Engineer: How does a helical minibinder hold a site where arginines and lysines surround a few hydrophobic side chains? The target is a DUF3253 domain-containing protein from Hyphomicrobiales.

Target: MSENENDIEEVSDAPDPDLHQKIMQLARERGASKSLCPSEVARAIGGKDEKVWRQHMKPIRAQAVAMALAGEIEIRRKGKPVDPQDFKGVYRITLPSSNS

Starting binder: QDEDEIKAEIRREARSIAREIFRVIRNGESIEELKRLLERFEDFLDYIEELYGEGSYEAMDRFSAKSNLLEDAMDQ

Folding the sequences together gives this model.
């Protein structure tokens, strides 16, 4: 049994390197004080095929959390900001408040 | 088998919810009613996500366009 990989068998960079840009682009296209569903980001990356775009949902969530912690966006549930490190369920992405 | 029947019912409910949102907007119901309806639908989607995990993504996506339209109308 081979315990060592001879080469990297199939290792892809987990995050899409353009993911930050796509989130910001789509959030800006939504507009200030409006929200973006993460499935819209997923479709922008993966296209119309649900089997393809849904695979991006977890990486998108991880990226959105990082961006919210950096103050670049807000994560909202039911129209209100939530703690990016302590939330569950469906969420939406917004640009930050101008005075935050 | 039970899960398949529950999933079918949930998809049917998700469509019914989206259609109801459209009806409320078309009839000119108050913005507060629209907000309450959306909040209840997000709770429902949260419940579905708890039961099915990634299986809820289809419902979320079907709902997202209607949520955008409602949000745009409320922001106007």
């Amino acid at each position: 049994m081979s315990e060592n990989e001879n080469d990297i068998e199939e290792v892809s960079d987990a995050p899409d390197p353009d993911l930050h840009q796509k989130i910001m682009q789509l959030a800006r296209e939504r507009g200030a004080s409006k929200s973006l569903c993460p499935s819209e980001v997923a479709r922008a990356i993966g296209g119309k095929d649900e089997k393809v775009w849904r695979q991006h949902m977890k990486p998108i969530r991880a990226q959105a959390v990082a961006m919210a912690l950096a103050g670049e966006i807000e994560i909202r549930r039911k129209g209100k900001p939530v703690d990016p490190q302590d939330f569950k369920g469906v969420y939406r992405i917004t640009l930050p408040s101008s005075n935050s | 088998q039970d899960e398949d029947e529950i999933k079918a019912e949930i998809r049917r409910e998700a469509r019914s919810i989206a259609r109801e949102i459209f009806r409320v907007i078309r009839n000119g119901e108050s913005i507060e009613e629209l907000k309450r309806l959306l909040e209840r639908f997000e709770d429902f989607l949260d419940y579905i996500e708890e039961l099915y995990g990634e299986g809820s993504y289809e419902a979320m996506d079907r709902f997202s366009a209607k949520s955008n339209l409602l949000e745009d109308a409320m922001d106007q």

Analyst: It has to accommodate the charges while covering the nonpolar surface. All structures and binding effects here are computed, not measured. Each candidate is built on and compared with the reference, the best design so far.

Engineer: How does the E54V, E58N candidate bind compared with the start?

Analyst: More weakly, by prediction. On helix 3, E54 forms a salt bridge with target K58, while E58 sits against the like-charged target E50. The candidate has no reliable pose, but losing the bridge may outweigh any relief from repulsion.

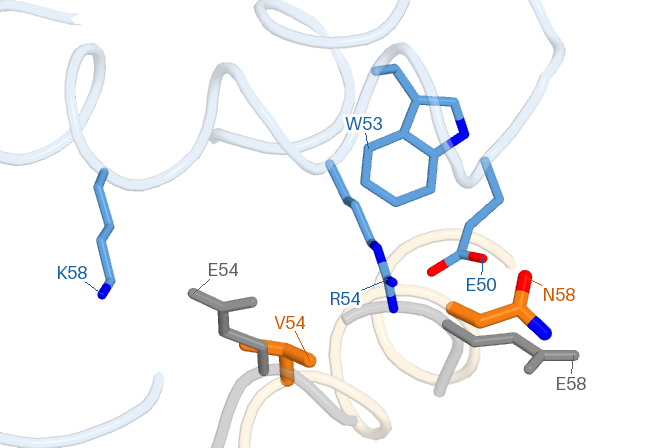
E54V and E58N near target E50, W53, R54 and K58, with old side chains gray, new ones orange and target residues blue. Only one of the repeated predictions is pictured each time, with dashes for its possible hydrogen bonds; the text counts only contacts that most of the models share.

Engineer: Is binding gained or reduced with L45S and E54K?

Analyst: Reduced, in the model. On helix 2, serine only grazes target V90, which leucine covered. Lysine at 54 loses the bridge to target K58. Despite new contacts elsewhere, binder D46 and E49 also lose their hydrogen bonds to the target backbone.

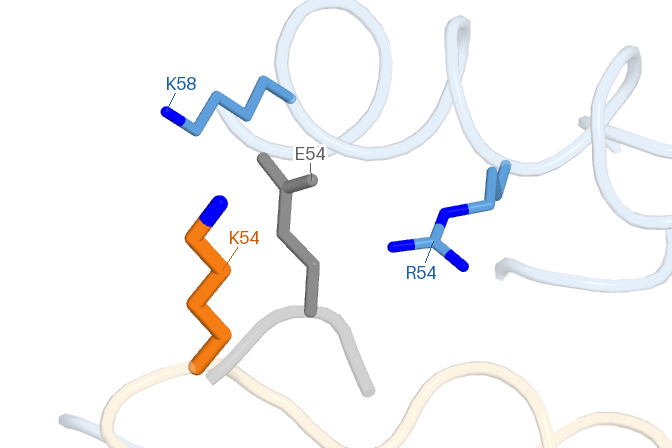
E54K beside target R54 and K58.

Engineer: Is E39K with D72P a gain, a loss or neutral?

Analyst: A large predicted loss, with no dependable pose. Binder E39 has no steady contact, whereas D72 bridges target R30 and K34. Proline removes that charge and probably distorts helix 3.

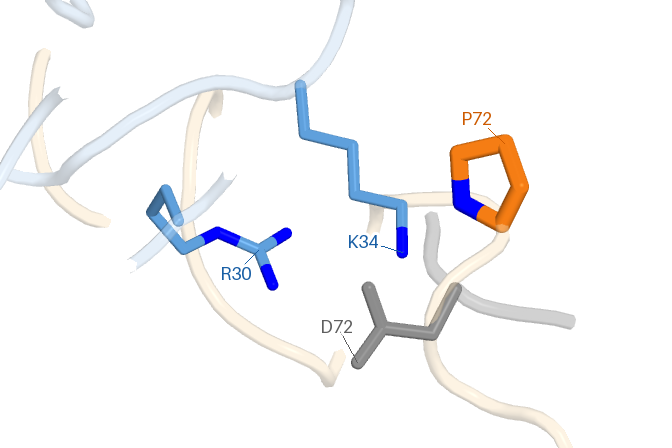
D72P overlaid on the reference pose, near target R30 and K34.

Engineer: Do E49D and S67A strengthen binding?

Analyst: No, predicted binding stays about the same, so neither is kept. The shorter aspartate loses the hydrogen bond to target V90's backbone and only brushes target G89, suggesting that bond is dispensable. Position 67 skims target R92 either way.

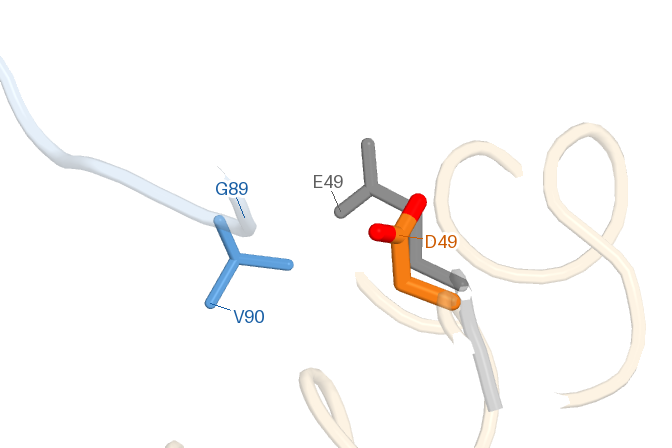
E49D beside target G89 and V90.

Engineer: Can I48L with E49L out-bind the reference?

Analyst: Yes, it is predicted to, and both swaps carry forward. L49 rests against target G89 without glutamate's hydrogen bond, and binder E54 loses its backbone bond to target R54. Leucine may suit this loop because it covers glycine without burying a charge. Position 48 makes no steady target contact but could contribute through internal packing.

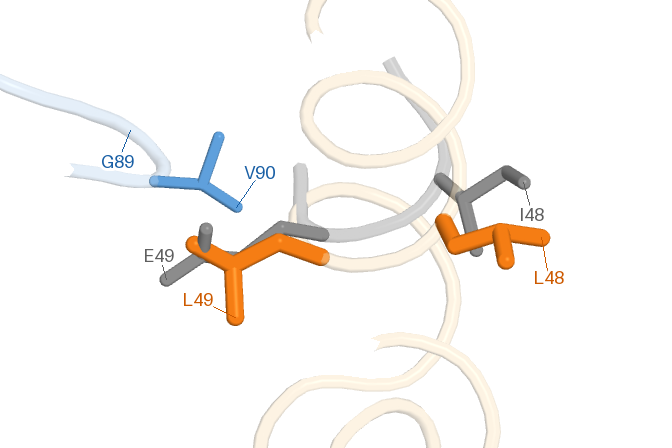
E49L and I48L with target G89 and V90.

Engineer: How does Y57A with A65Q compare with this new reference?

Analyst: It is expected to bind far more weakly. Binder Y57 lies against target W53, R54 and M57, and alanine no longer reaches the methionine, probably leaving the patch underfilled. Q65 only grazes target R43, and binder E71 loses its bridge to target R92.

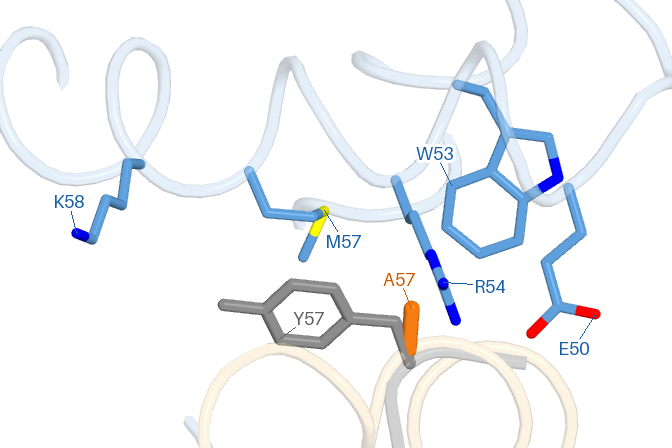
Y57A facing target W53, R54 and M57.

Engineer: Is binding gained or reduced when Y57A comes with E42L?

Analyst: Sharply reduced, by prediction, with no trustworthy pose. Besides the aromatic ring, this removes the glutamate that hydrogen-bonds to target K78's backbone. Both helices at the interface may lose an anchor.

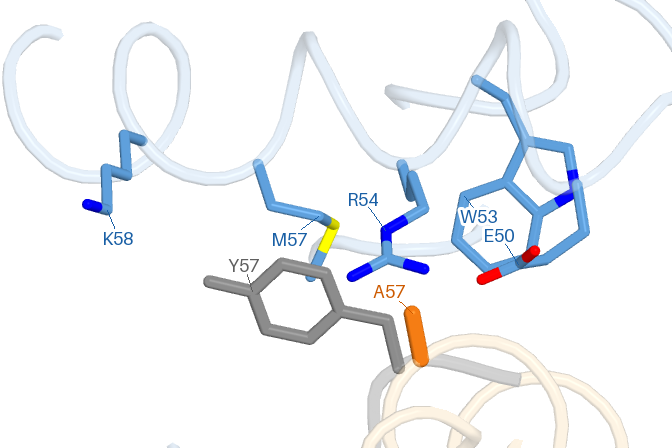
Y57A with target E50, W53, R54, M57 and K58.

Engineer: How would you label E42Q with S64R: gain, loss or neutral?

Analyst: A large computed loss. Binder S64 sits against target C37, where arginine may be too bulky, and glutamine removes the charge beside target K78. Without a credible pose, both explanations are tentative.

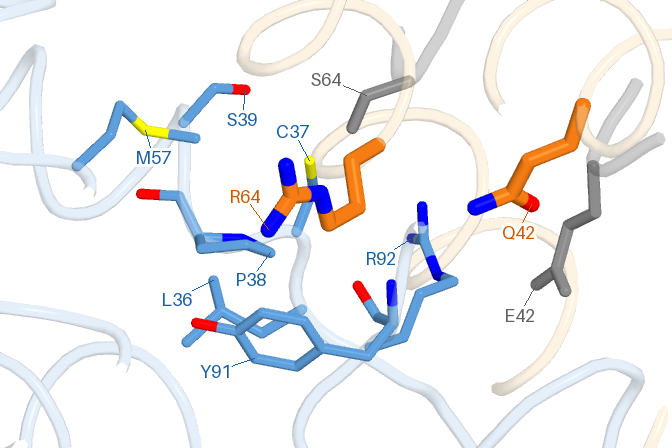
S64R and E42Q overlaid on the reference pose, with target C37, P38, S39 and R92.

Engineer: Do I21F and S64G strengthen binding?

Analyst: Yes, greatly in the prediction, and both join the reference. Where serine pressed on target C37, glycine only brushes target C37 and R92, perhaps letting helix 3 seat more comfortably. Position 21, on helix 1, has no steady target contact before or after, though phenylalanine might improve the core. The contacts don't explain so large a gain, and neither swap can take sole credit.

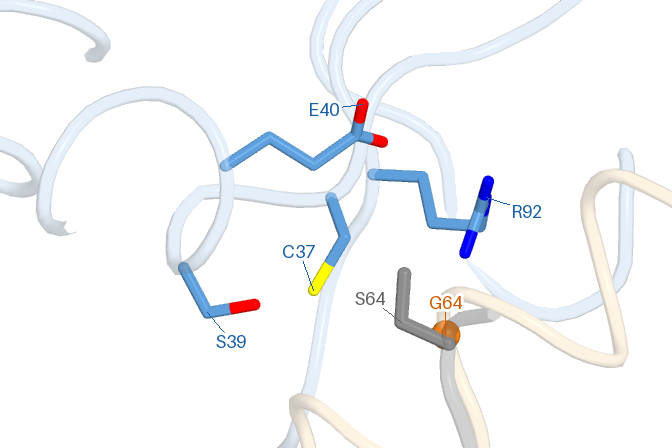
S64G near target C37, S39, E40 and R92.

Engineer: Can G55R with S67V out-bind that reference?

Analyst: No, it falls short in the model. Valine makes fuller contact with target R92 than serine did, but binder E71 loses its bridge to that arginine, possibly a poor trade. Arginine at 55 adds only a glancing contact with the like-charged target R54.

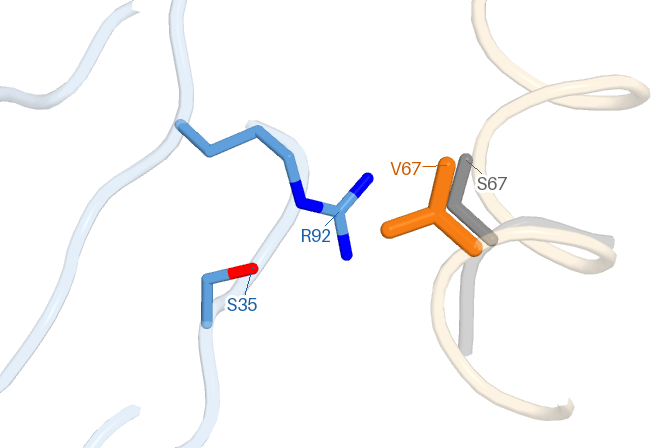
S67V beside target S35 and R92.

Engineer: How does the E42L, L45Q candidate bind?

Analyst: Far more weakly than the reference, by prediction. L42 still touches target K78, but its side chain cannot hydrogen-bond to the backbone there. Q45 still meets target V90, although a polar amide probably suits valine less well than leucine does.

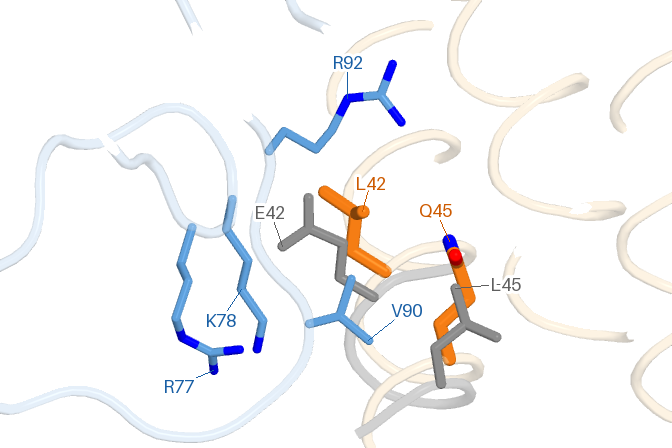
E42L and L45Q near target R77, K78, V90 and R92.

Engineer: Gained or reduced with E58Y and D61T?

Analyst: Predicted binding is greatly reduced, and the pose is uncertain. Binder D61 hydrogen-bonds to target S39, bridges target R43 and touches target W53. Neutral, branched threonine is unlikely to do all that. Tyrosine removes the like charge beside target E50 but adds bulk that may also hurt.

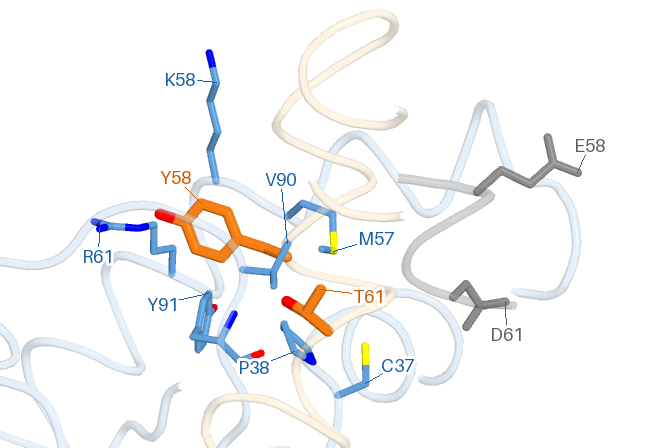
D61T and E58Y overlaid on the reference pose, with target C37, P38, M57 and K58.

Engineer: Gain, loss or neutral for A65Q with D75A?

Analyst: Neutral, as computed, so the reference stands. Q65 brushes target R43, and alanine at 75 gives up a bridge to target K34. That bridge may be expendable because binder D72 pairs with the same lysine. This tolerance also points toward Y57A as the trouble in the earlier A65Q pairing.

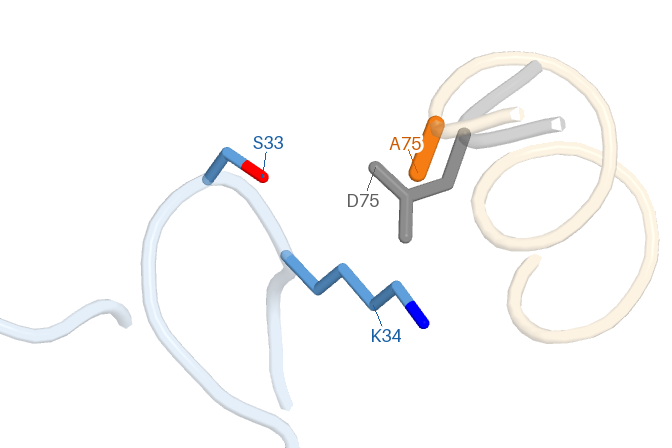
D75A beside target S33 and K34.

Engineer: Does E42L with F44L strengthen binding?

Analyst: No, modelled binding gets much weaker. L42 keeps contact with target K78 and V90 but loses the backbone hydrogen bond. Position 44 has no steady target contact, yet shrinking it might shift the helices, and binder M60 does lose touch with target C37.

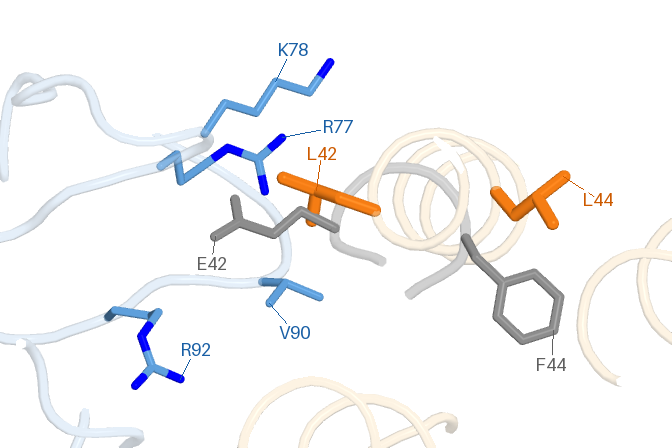
E42L and F44L with target R77, K78, V90 and R92.

Engineer: Can E39Y with D46Q out-bind the reference?

Analyst: No, it is predicted to fall far short. Binder D46 bridges target R77 and hydrogen-bonds to target V90's backbone. Glutamine trades these for a hydrogen bond to that arginine and contact with target K88 and G89, suggesting a short acid fits better. Position 39 touches target K78 either way, while binder M60 again leaves target C37.

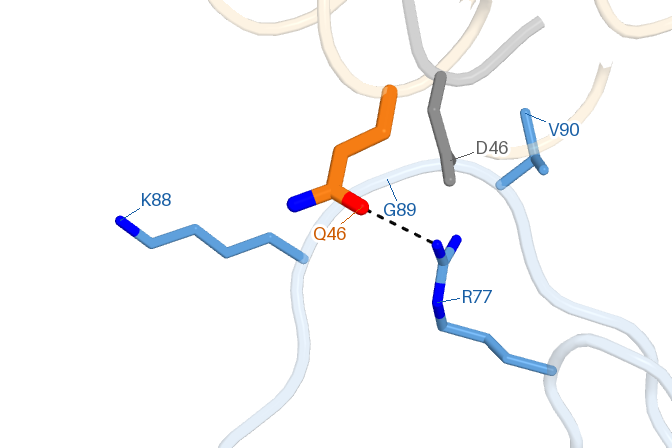
D46Q among target R77, K88, G89 and V90.

Engineer: How does L49V with Y57W compare?

Analyst: Its expected binding is far weaker. The shorter valine loses target G89, and binder E39 loses target K78. Tryptophan meets the same target residues as tyrosine, so the contacts don't reveal whether the larger ring shares the blame.

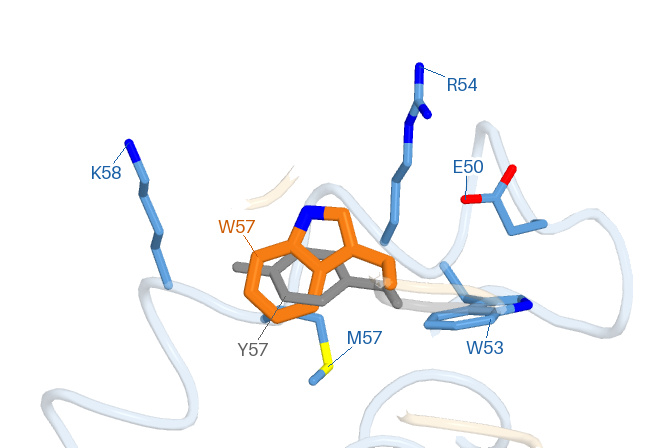
Y57W facing target W53, R54 and M57.

Engineer: Which design is best overall?

Analyst: The one carrying I21F, I48L, E49L and S64G. It has a confidently modelled interface and is predicted to bind far better than the start.

Final binder: QDEDEIKAEIRREARSIAREFFRVIRNGESIEELKRLLERFEDFLDYLLELYGEGSYEAMDRFGAKSNLLEDAMDQ

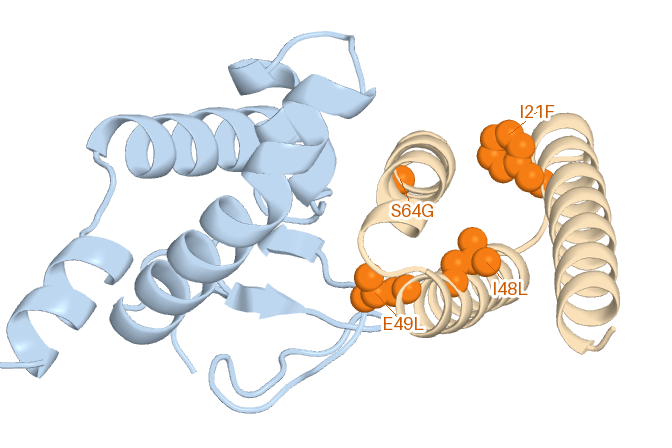
The final complex, with the target pale blue, the binder pale orange and side chains that differ from the start as orange spheres.

Engineer: What does this target want from a binder?

Analyst: The predictions favor acids around a hydrophobic center. On helix 2, E42, D43 and D46 engage target R77, K78 and nearby backbone, while L45 and L49 cover target V90 and G89. On helix 3, Y57 lies on target W53, R54 and M57, and M60 on target C37 and V90. Binder E54, D61, E71 and D72 pair with the target's basic side chains, and binder N68 hydrogen-bonds to target E40 and R92. Glycine at 64 is favored together with phenylalanine at 21, as are the paired leucines at 48 and 49.

Because the swaps come in pairs, lessons about single positions are inferences. Still, the predictions argue against removing the acids at 42, 46, 54 or 61, shrinking 57, making 45 polar, crowding 64 or putting proline at 72.